# Shaping a minibinder against HrgA

The starting design is a 65-residue minibinder that lays its first strand alongside a strand of HrgA, a protein from Brachyspira intermedia. Its other strands face a helical part of the target, while its second helix covers a largely nonpolar patch nearby.

Target sequence: MKWGTPDIVAVTFKDYINKSVLKLFNHINLPTTELYAYELKLKLTLGSLTEYYFQALSNSGWANEAWLVAMEIDENNYDELMEEIKRLNQSFGVGVIKLDYNNPEDSEILFSAKKRNYLDIDTMHKLCYNRQFQDFINDVNEILEAKDKSKNHIISSLINSGRFNNPN

Starting binder: MTRNYAQAGRYAVAIEEDEETGSVAIQVQDLETGEVVDLDPDDPAGRAVLNNHPIIRALLRLRRR

Every structure and outcome here is a computational prediction, with nothing measured. Each design is built on, and compared with, the best so far, called the current lead. Substitutions always refer to the binder.

## The first strand and the second helix

What happens with Y5R on the first strand and A58S on the second helix? Predicted affinity decreases sharply. The binder's Y5 ordinarily lies against the target's V11, F136, I143, I154 and L158 and hydrogen-bonds to its D139, while the binder's A58 touches the target's P104. The new design cannot be placed reliably. Putting a charge among nonpolar residues is a plausible cause, though the serine may contribute.

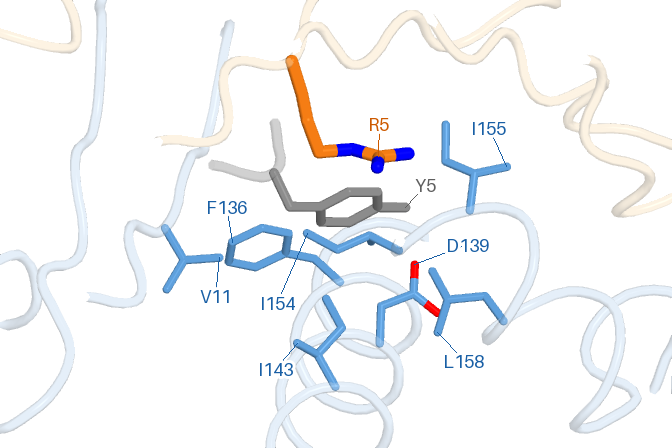
Y5R laid onto the earlier pose near the target's V11, F136 and D139, with the old side chain gray, the new one orange and target residues blue. In every panel, a dashed line is a polar contact in that particular model; some don't hold up in repeat predictions, and the text doesn't count them.

How about Y5A with E16W on the second strand? Again there is a large decrease in predicted affinity, and the binding position is uncertain. Alanine removes the tyrosine's ring, and tryptophan replaces a glutamate that hydrogen-bonds to the target's H153 and the backbone of its I154. Either loss could matter.

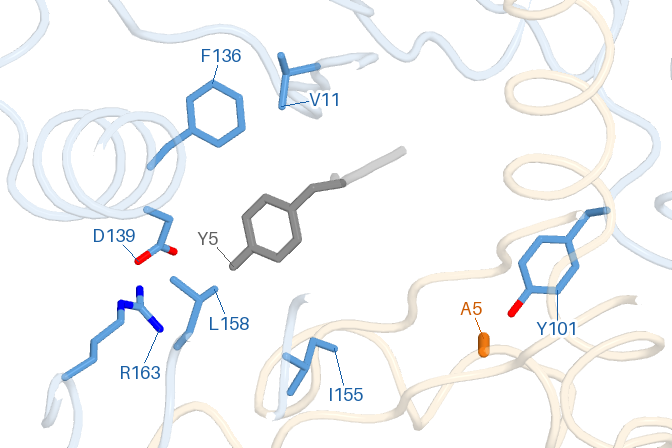
Y5A laid onto the earlier pose, with the target's V11, F136, D139 and L158.

What does Q7R/A58L do at the strand and helix? Predicted affinity increases, and this design becomes the current lead. Arginine keeps the backbone pairing with the target's V9 and turns glutamine's hydrogen bond to the target's D139 into a salt bridge, despite the target's positive R163 nearby. Leucine trades alanine's contact with the target's P104 for its nonpolar I97 and L99. Both changes make chemical sense, but their shares cannot be separated.

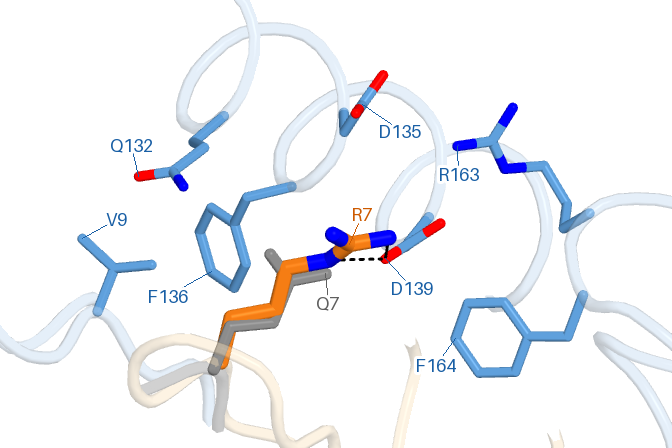
Q7R beside the target's D135, F136, D139 and R163.

And P54K, in the second helix? Predicted affinity holds about level, so the lead stays. Proline rests against the target's Y101 and P104; lysine keeps the P104 contact and hydrogen-bonds to the backbone of Y101. The exchange appears to be an even one.

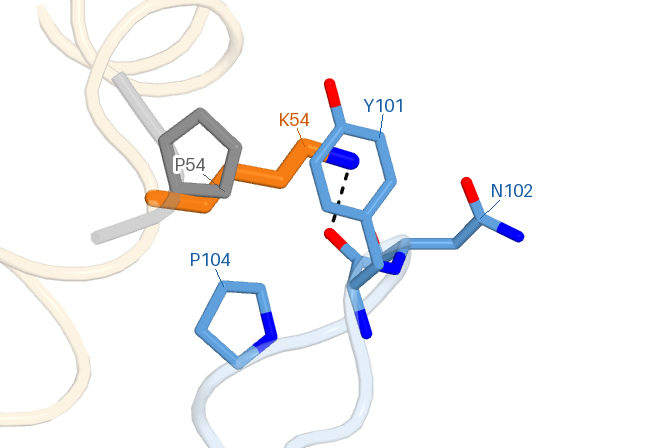
P54K with the target's Y101, N102 and P104.

What follows from two aromatic substitutions, R7F/L59Y? Predicted affinity decreases steeply, and no dependable bound arrangement emerges. Phenylalanine cannot form arginine's salt bridge to the target's D139, and tyrosine adds bulk where leucine meets the target's Y38. Lost charge pairing and crowding are both possible explanations.

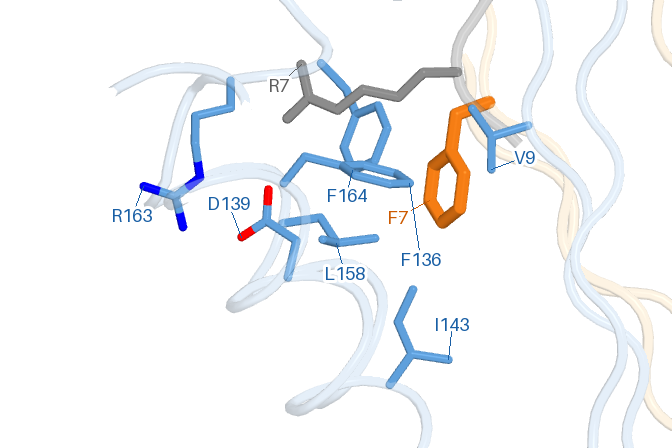
R7F with the target's V9, F136, D139 and R163.

## The ends of the binder chain

How does the N-terminal end respond to M1I/R3H? With a decrease in predicted affinity. Isoleucine touches the target's D15 but lacks methionine's backbone hydrogen bonds to D15 and Y16. Histidine offers only a hydrogen bond to D15 where arginine makes a salt bridge, and it gives up side-chain contact with the target's F13 and I154. The binder also shifts, which suggests that this end helps position the strand.

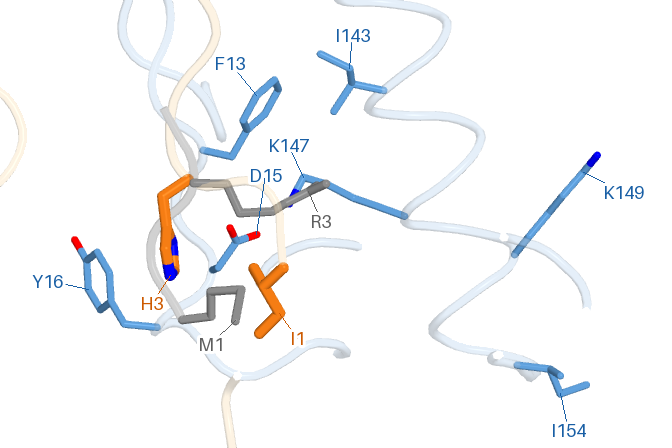
M1I/R3H near the target's F13, D15, Y16 and I154.

At the other end, what does R63L do? It increases predicted affinity and is carried forward. The arginine hydrogen-bonds to the target's T12 and Y38 in the starting design, but has no consistent partner in the current lead. Leucine only grazes the target's A10, so direct contact explains little. The benefit may be indirect: the binder's Q27 gains hydrogen bonds to the target's I155 backbone and S156, and the binder's R57 gains one to the target's N102 backbone, although some contacts elsewhere disappear.

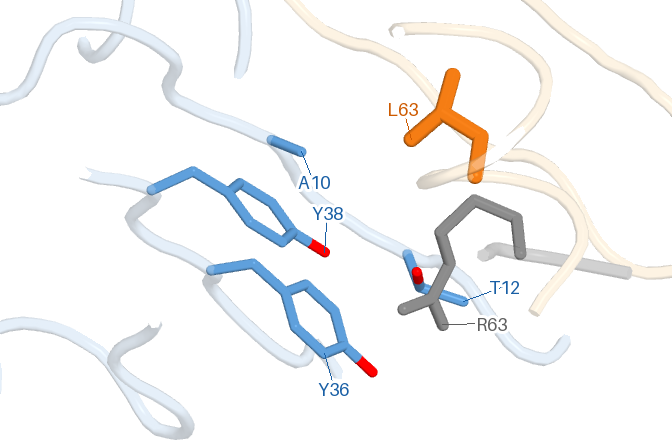
R63L with the target's A10, T12, Y36 and Y38.

What about N4Q on the first strand and E32L in a loop? Predicted affinity is essentially unchanged, and neither is kept. Glutamine preserves asparagine's hydrogen bond to the target's T12 and adds some contact with it. Binder position 32 does not reliably reach the target as either residue.

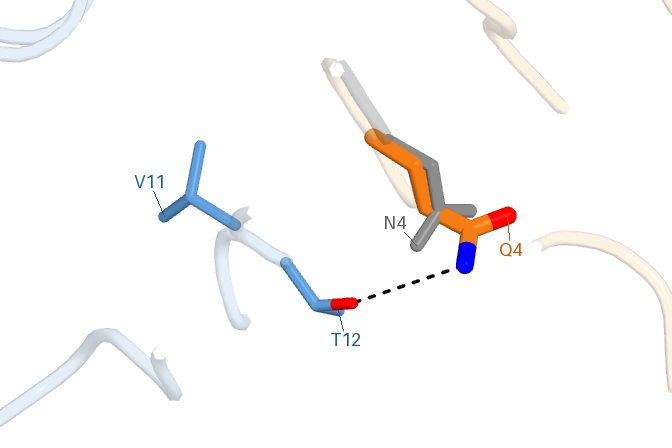
N4Q beside the target's V11 and T12.

## Along the paired strands

Where does A8F/P54V take the design? Toward weaker binding, as predicted affinity decreases. Phenylalanine extends alanine's contact with the target's I8 to its L40, while valine loses proline's contact with the target's Y101. The binder moves, and its Q27 loses its hydrogen bonds to the target. A local gain in contact may thus cost contacts farther away.

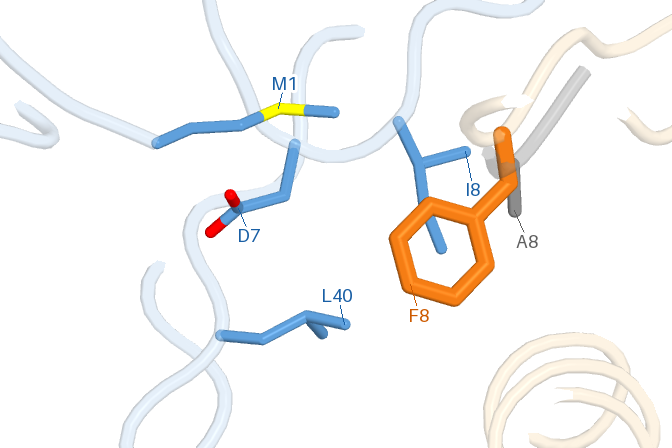
A8F with the target's D7, I8 and L40.

Does Y5R behave differently alongside D38L, on the fourth strand? No, predicted affinity again decreases greatly, with no trustworthy placement. The binder's D38 has no lasting target contact to lose, so suspicion falls on removing the tyrosine from its nonpolar surroundings, although an effect of leucine on the binder's fold cannot be excluded.

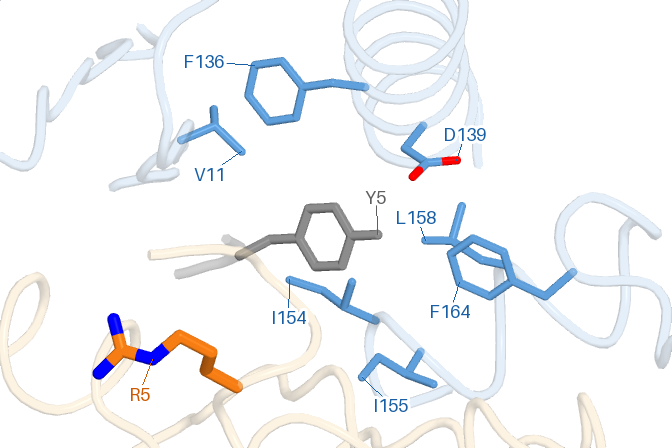
Y5R laid onto the earlier pose among the target's V11, F136, D139 and L158.

What comes of changing neighbors with R7F/A8I? A large decrease in predicted affinity. Phenylalanine retains the backbone pairing with the target's V9 but loses arginine's contacts with the target's D135, F136 and D139. Isoleucine meets only the target's I8, as alanine does. The binder's Y5 also lets go of the target's F136 and D139, so the disturbance seems to spread along the strand.

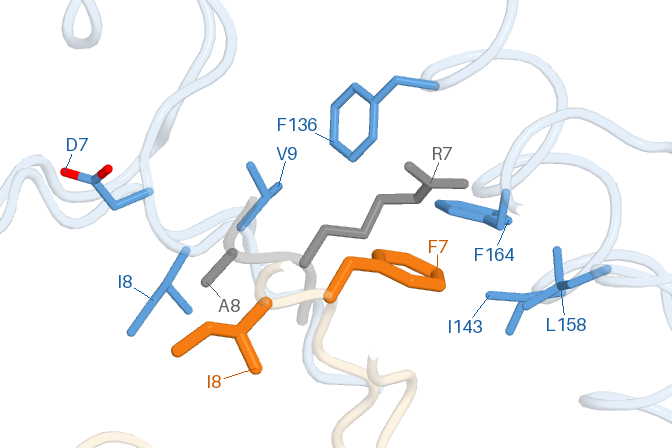
R7F/A8I with the target's I8, V9 and F136.

And on the other side, with A6L/R7F? Predicted affinity decreases heavily, leaving the binder's position unresolved. Leucine may crowd the spot where alanine meets the target's A10. However, every design with phenylalanine at binder position 7 fares poorly, suggesting that a nonpolar ring is ill suited to the target's nearby aspartates.

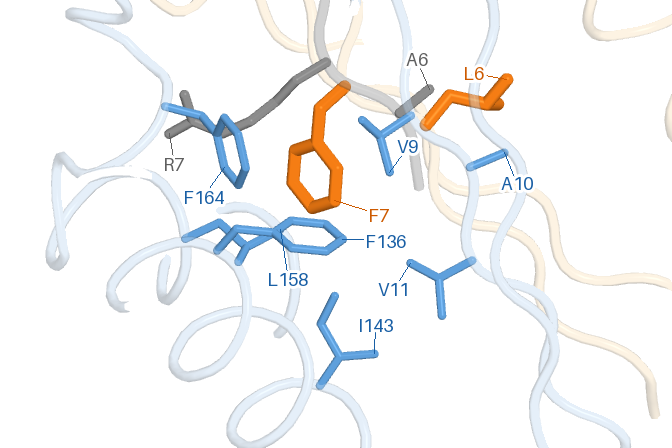
A6L/R7F with the target's V9, A10, V11 and F136.

What if R7Q is combined with R61F on the second helix? Predicted affinity stays about the same, as does the lead. Glutamine exchanges the salt bridge to the target's D139 for a hydrogen bond. Phenylalanine loses arginine's hydrogen bond to the target's S107 backbone but lies against the target's I97, P104, E105 and S107. The substitutions may offset each other, or both may be nearly neutral.

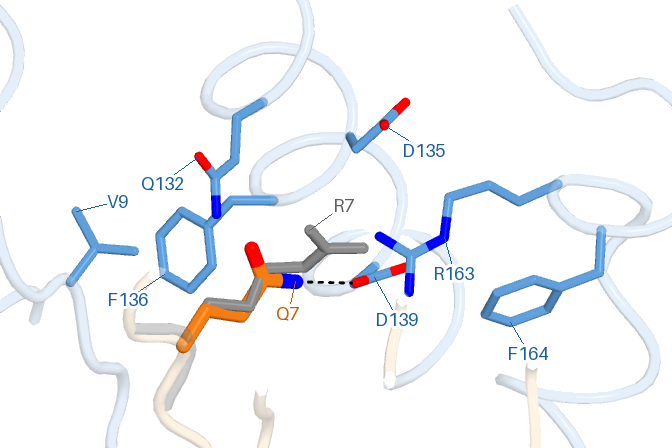
R7Q beside the target's D135, F136 and D139.

How does M1Q/A8I fare? Predicted affinity decreases. Glutamine keeps methionine's backbone hydrogen bonds to the target's D15 and Y16, and isoleucine still touches the target's I8, so the contacts give no explanation. Each design that enlarges binder position 8 does worse, hinting at limited room, but each also carries another substitution.

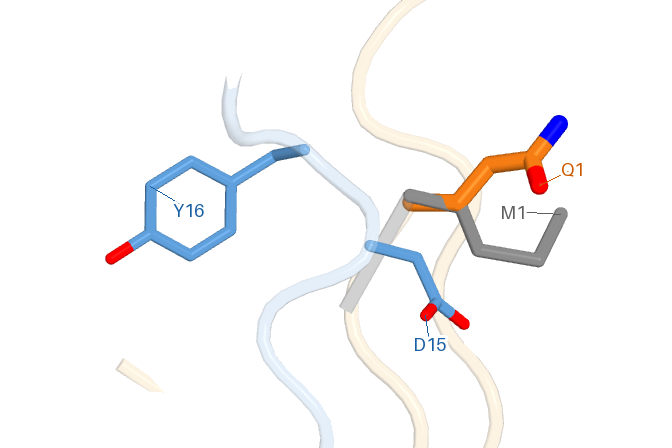
M1Q next to the target's D15 and Y16.

What happens when Y5R accompanies V28I, on the third strand? The result is a decrease in predicted affinity, this time with contacts to inspect. Arginine keeps the backbone pairing and touches the target's V11 and I143, but loses tyrosine's contacts with the target's F136, D139, I154 and L158. Even with that aspartate nearby, it forms no salt bridge. Isoleucine, meanwhile, loses valine's faint contact with the target's I155.

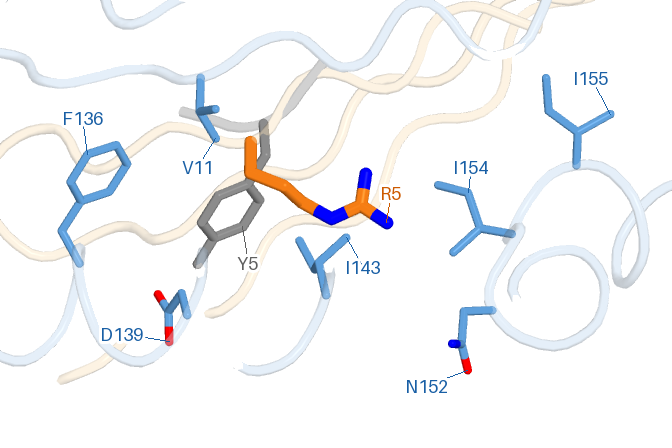
Y5R with the target's V11, F136, D139, I143 and I154.

What of the shorter side chains in R3N/Y5V? Predicted affinity decreases by a wide margin. Asparagine hydrogen-bonds to the target's D15 but loses arginine's salt bridge and its backbone pairing with the target's F13. Valine keeps only the backbone pairing with the target's V11. Being nonpolar is apparently not enough at binder position 5, where the ring's reach probably matters too.

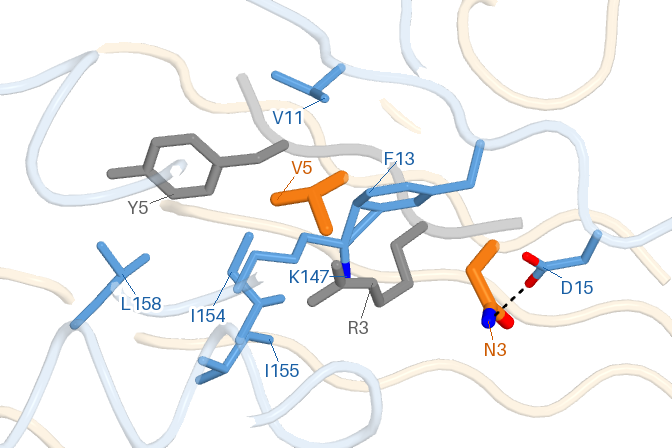
R3N/Y5V with the target's V11, F13, D15 and I154.

## The second strand and the second helix

How does the interface take A14I/P54Y? Predicted affinity decreases substantially. On the second strand, isoleucine touches the target's I154 and I155, just as alanine does, while tyrosine on the helix loses proline's contact with the target's Y101. The binder shifts, separating its Y5 from the target's I154 and its E16 from the target's H153. The added bulk may be pushing the surfaces apart.

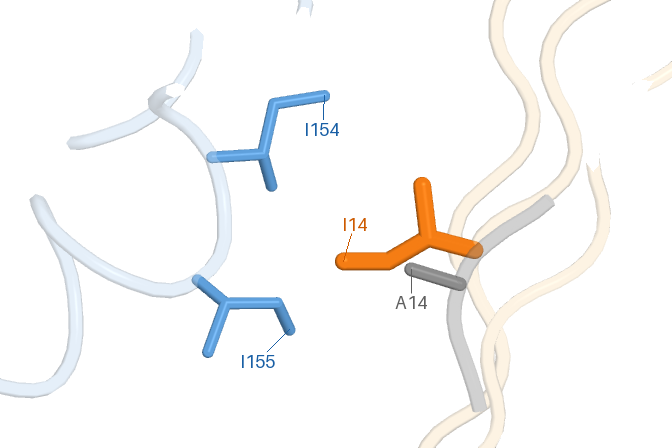
A14I against the target's I154 and I155.

And what do the helix substitutions L59M/R61Y bring? An increase in predicted affinity, and both are kept. Methionine only brushes the target's I8, which leucine contacts more fully. Tyrosine gives up arginine's contact with the target's E105 and its hydrogen bond to the S107 backbone, and settles against the target's I97, P104 and S107. The binder's L58 also gains contact with the target's L40. Better coverage of this nonpolar patch is a reasonable inference, but phenylalanine makes similar contacts in a design with no net gain, so tyrosine cannot take sole credit.

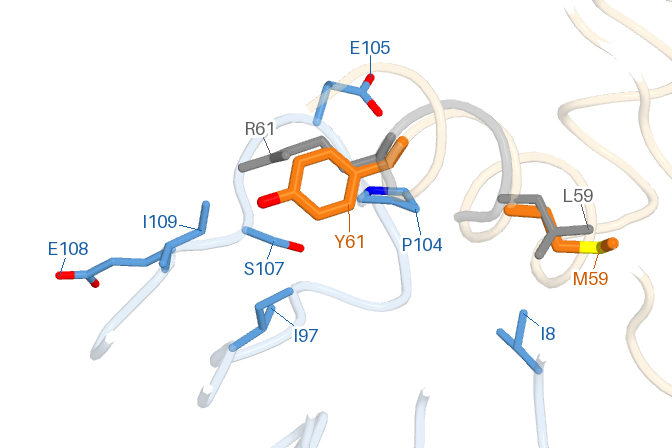
L59M/R61Y with the target's I8, I97, P104 and S107.

## The complex as a whole

The best design carries Q7R/A58L/L59M/R61Y/R63L. Its predicted affinity is far higher than the starting design's, and its interface is modelled with confidence.

Final binder: MTRNYARAGRYAVAIEEDEETGSVAIQVQDLETGEVVDLDPDDPAGRAVLNNHPIIRLMLYLLRR

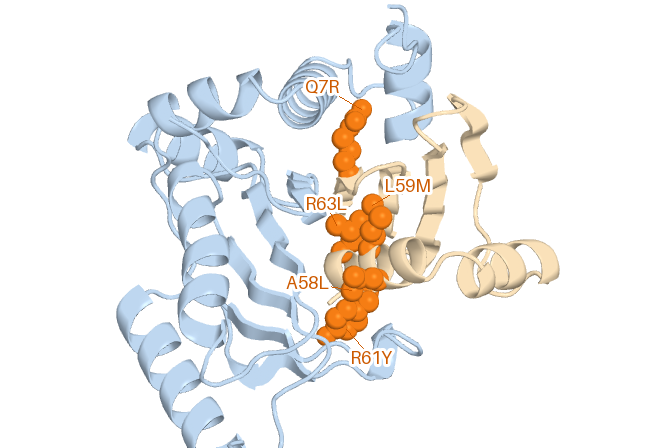
The final complex, with the target pale blue, the binder pale orange and side chains that differ from the start as orange spheres.

The predictions favor a binder whose first strand pairs with the target's V9, V11 and F13. At binder position 5 they favor tyrosine, which spans a nonpolar pocket and hydrogen-bonds to the target's D139. Position 3 suits arginine, paired with the target's D15, and position 7 suits arginine or glutamine, facing the target's D139. The binder's E16 and Q27 supply hydrogen bonds around the target's H153 to S156.

On the second helix, the favored combination has leucine at 58, methionine at 59 and tyrosine at 61, covering the target's patch around I8, L40, I97, L99 and P104. Leucine is preferred to arginine at 63, and position 54 accepts proline or lysine.

The predictions argue against replacing the binder's Y5, shortening its R3, putting phenylalanine at 7 or enlarging its alanines at 6, 8 and 14. These cautions all come from paired substitutions, so they are firmest at positions 5 and 7, where the pattern recurs with several different partners.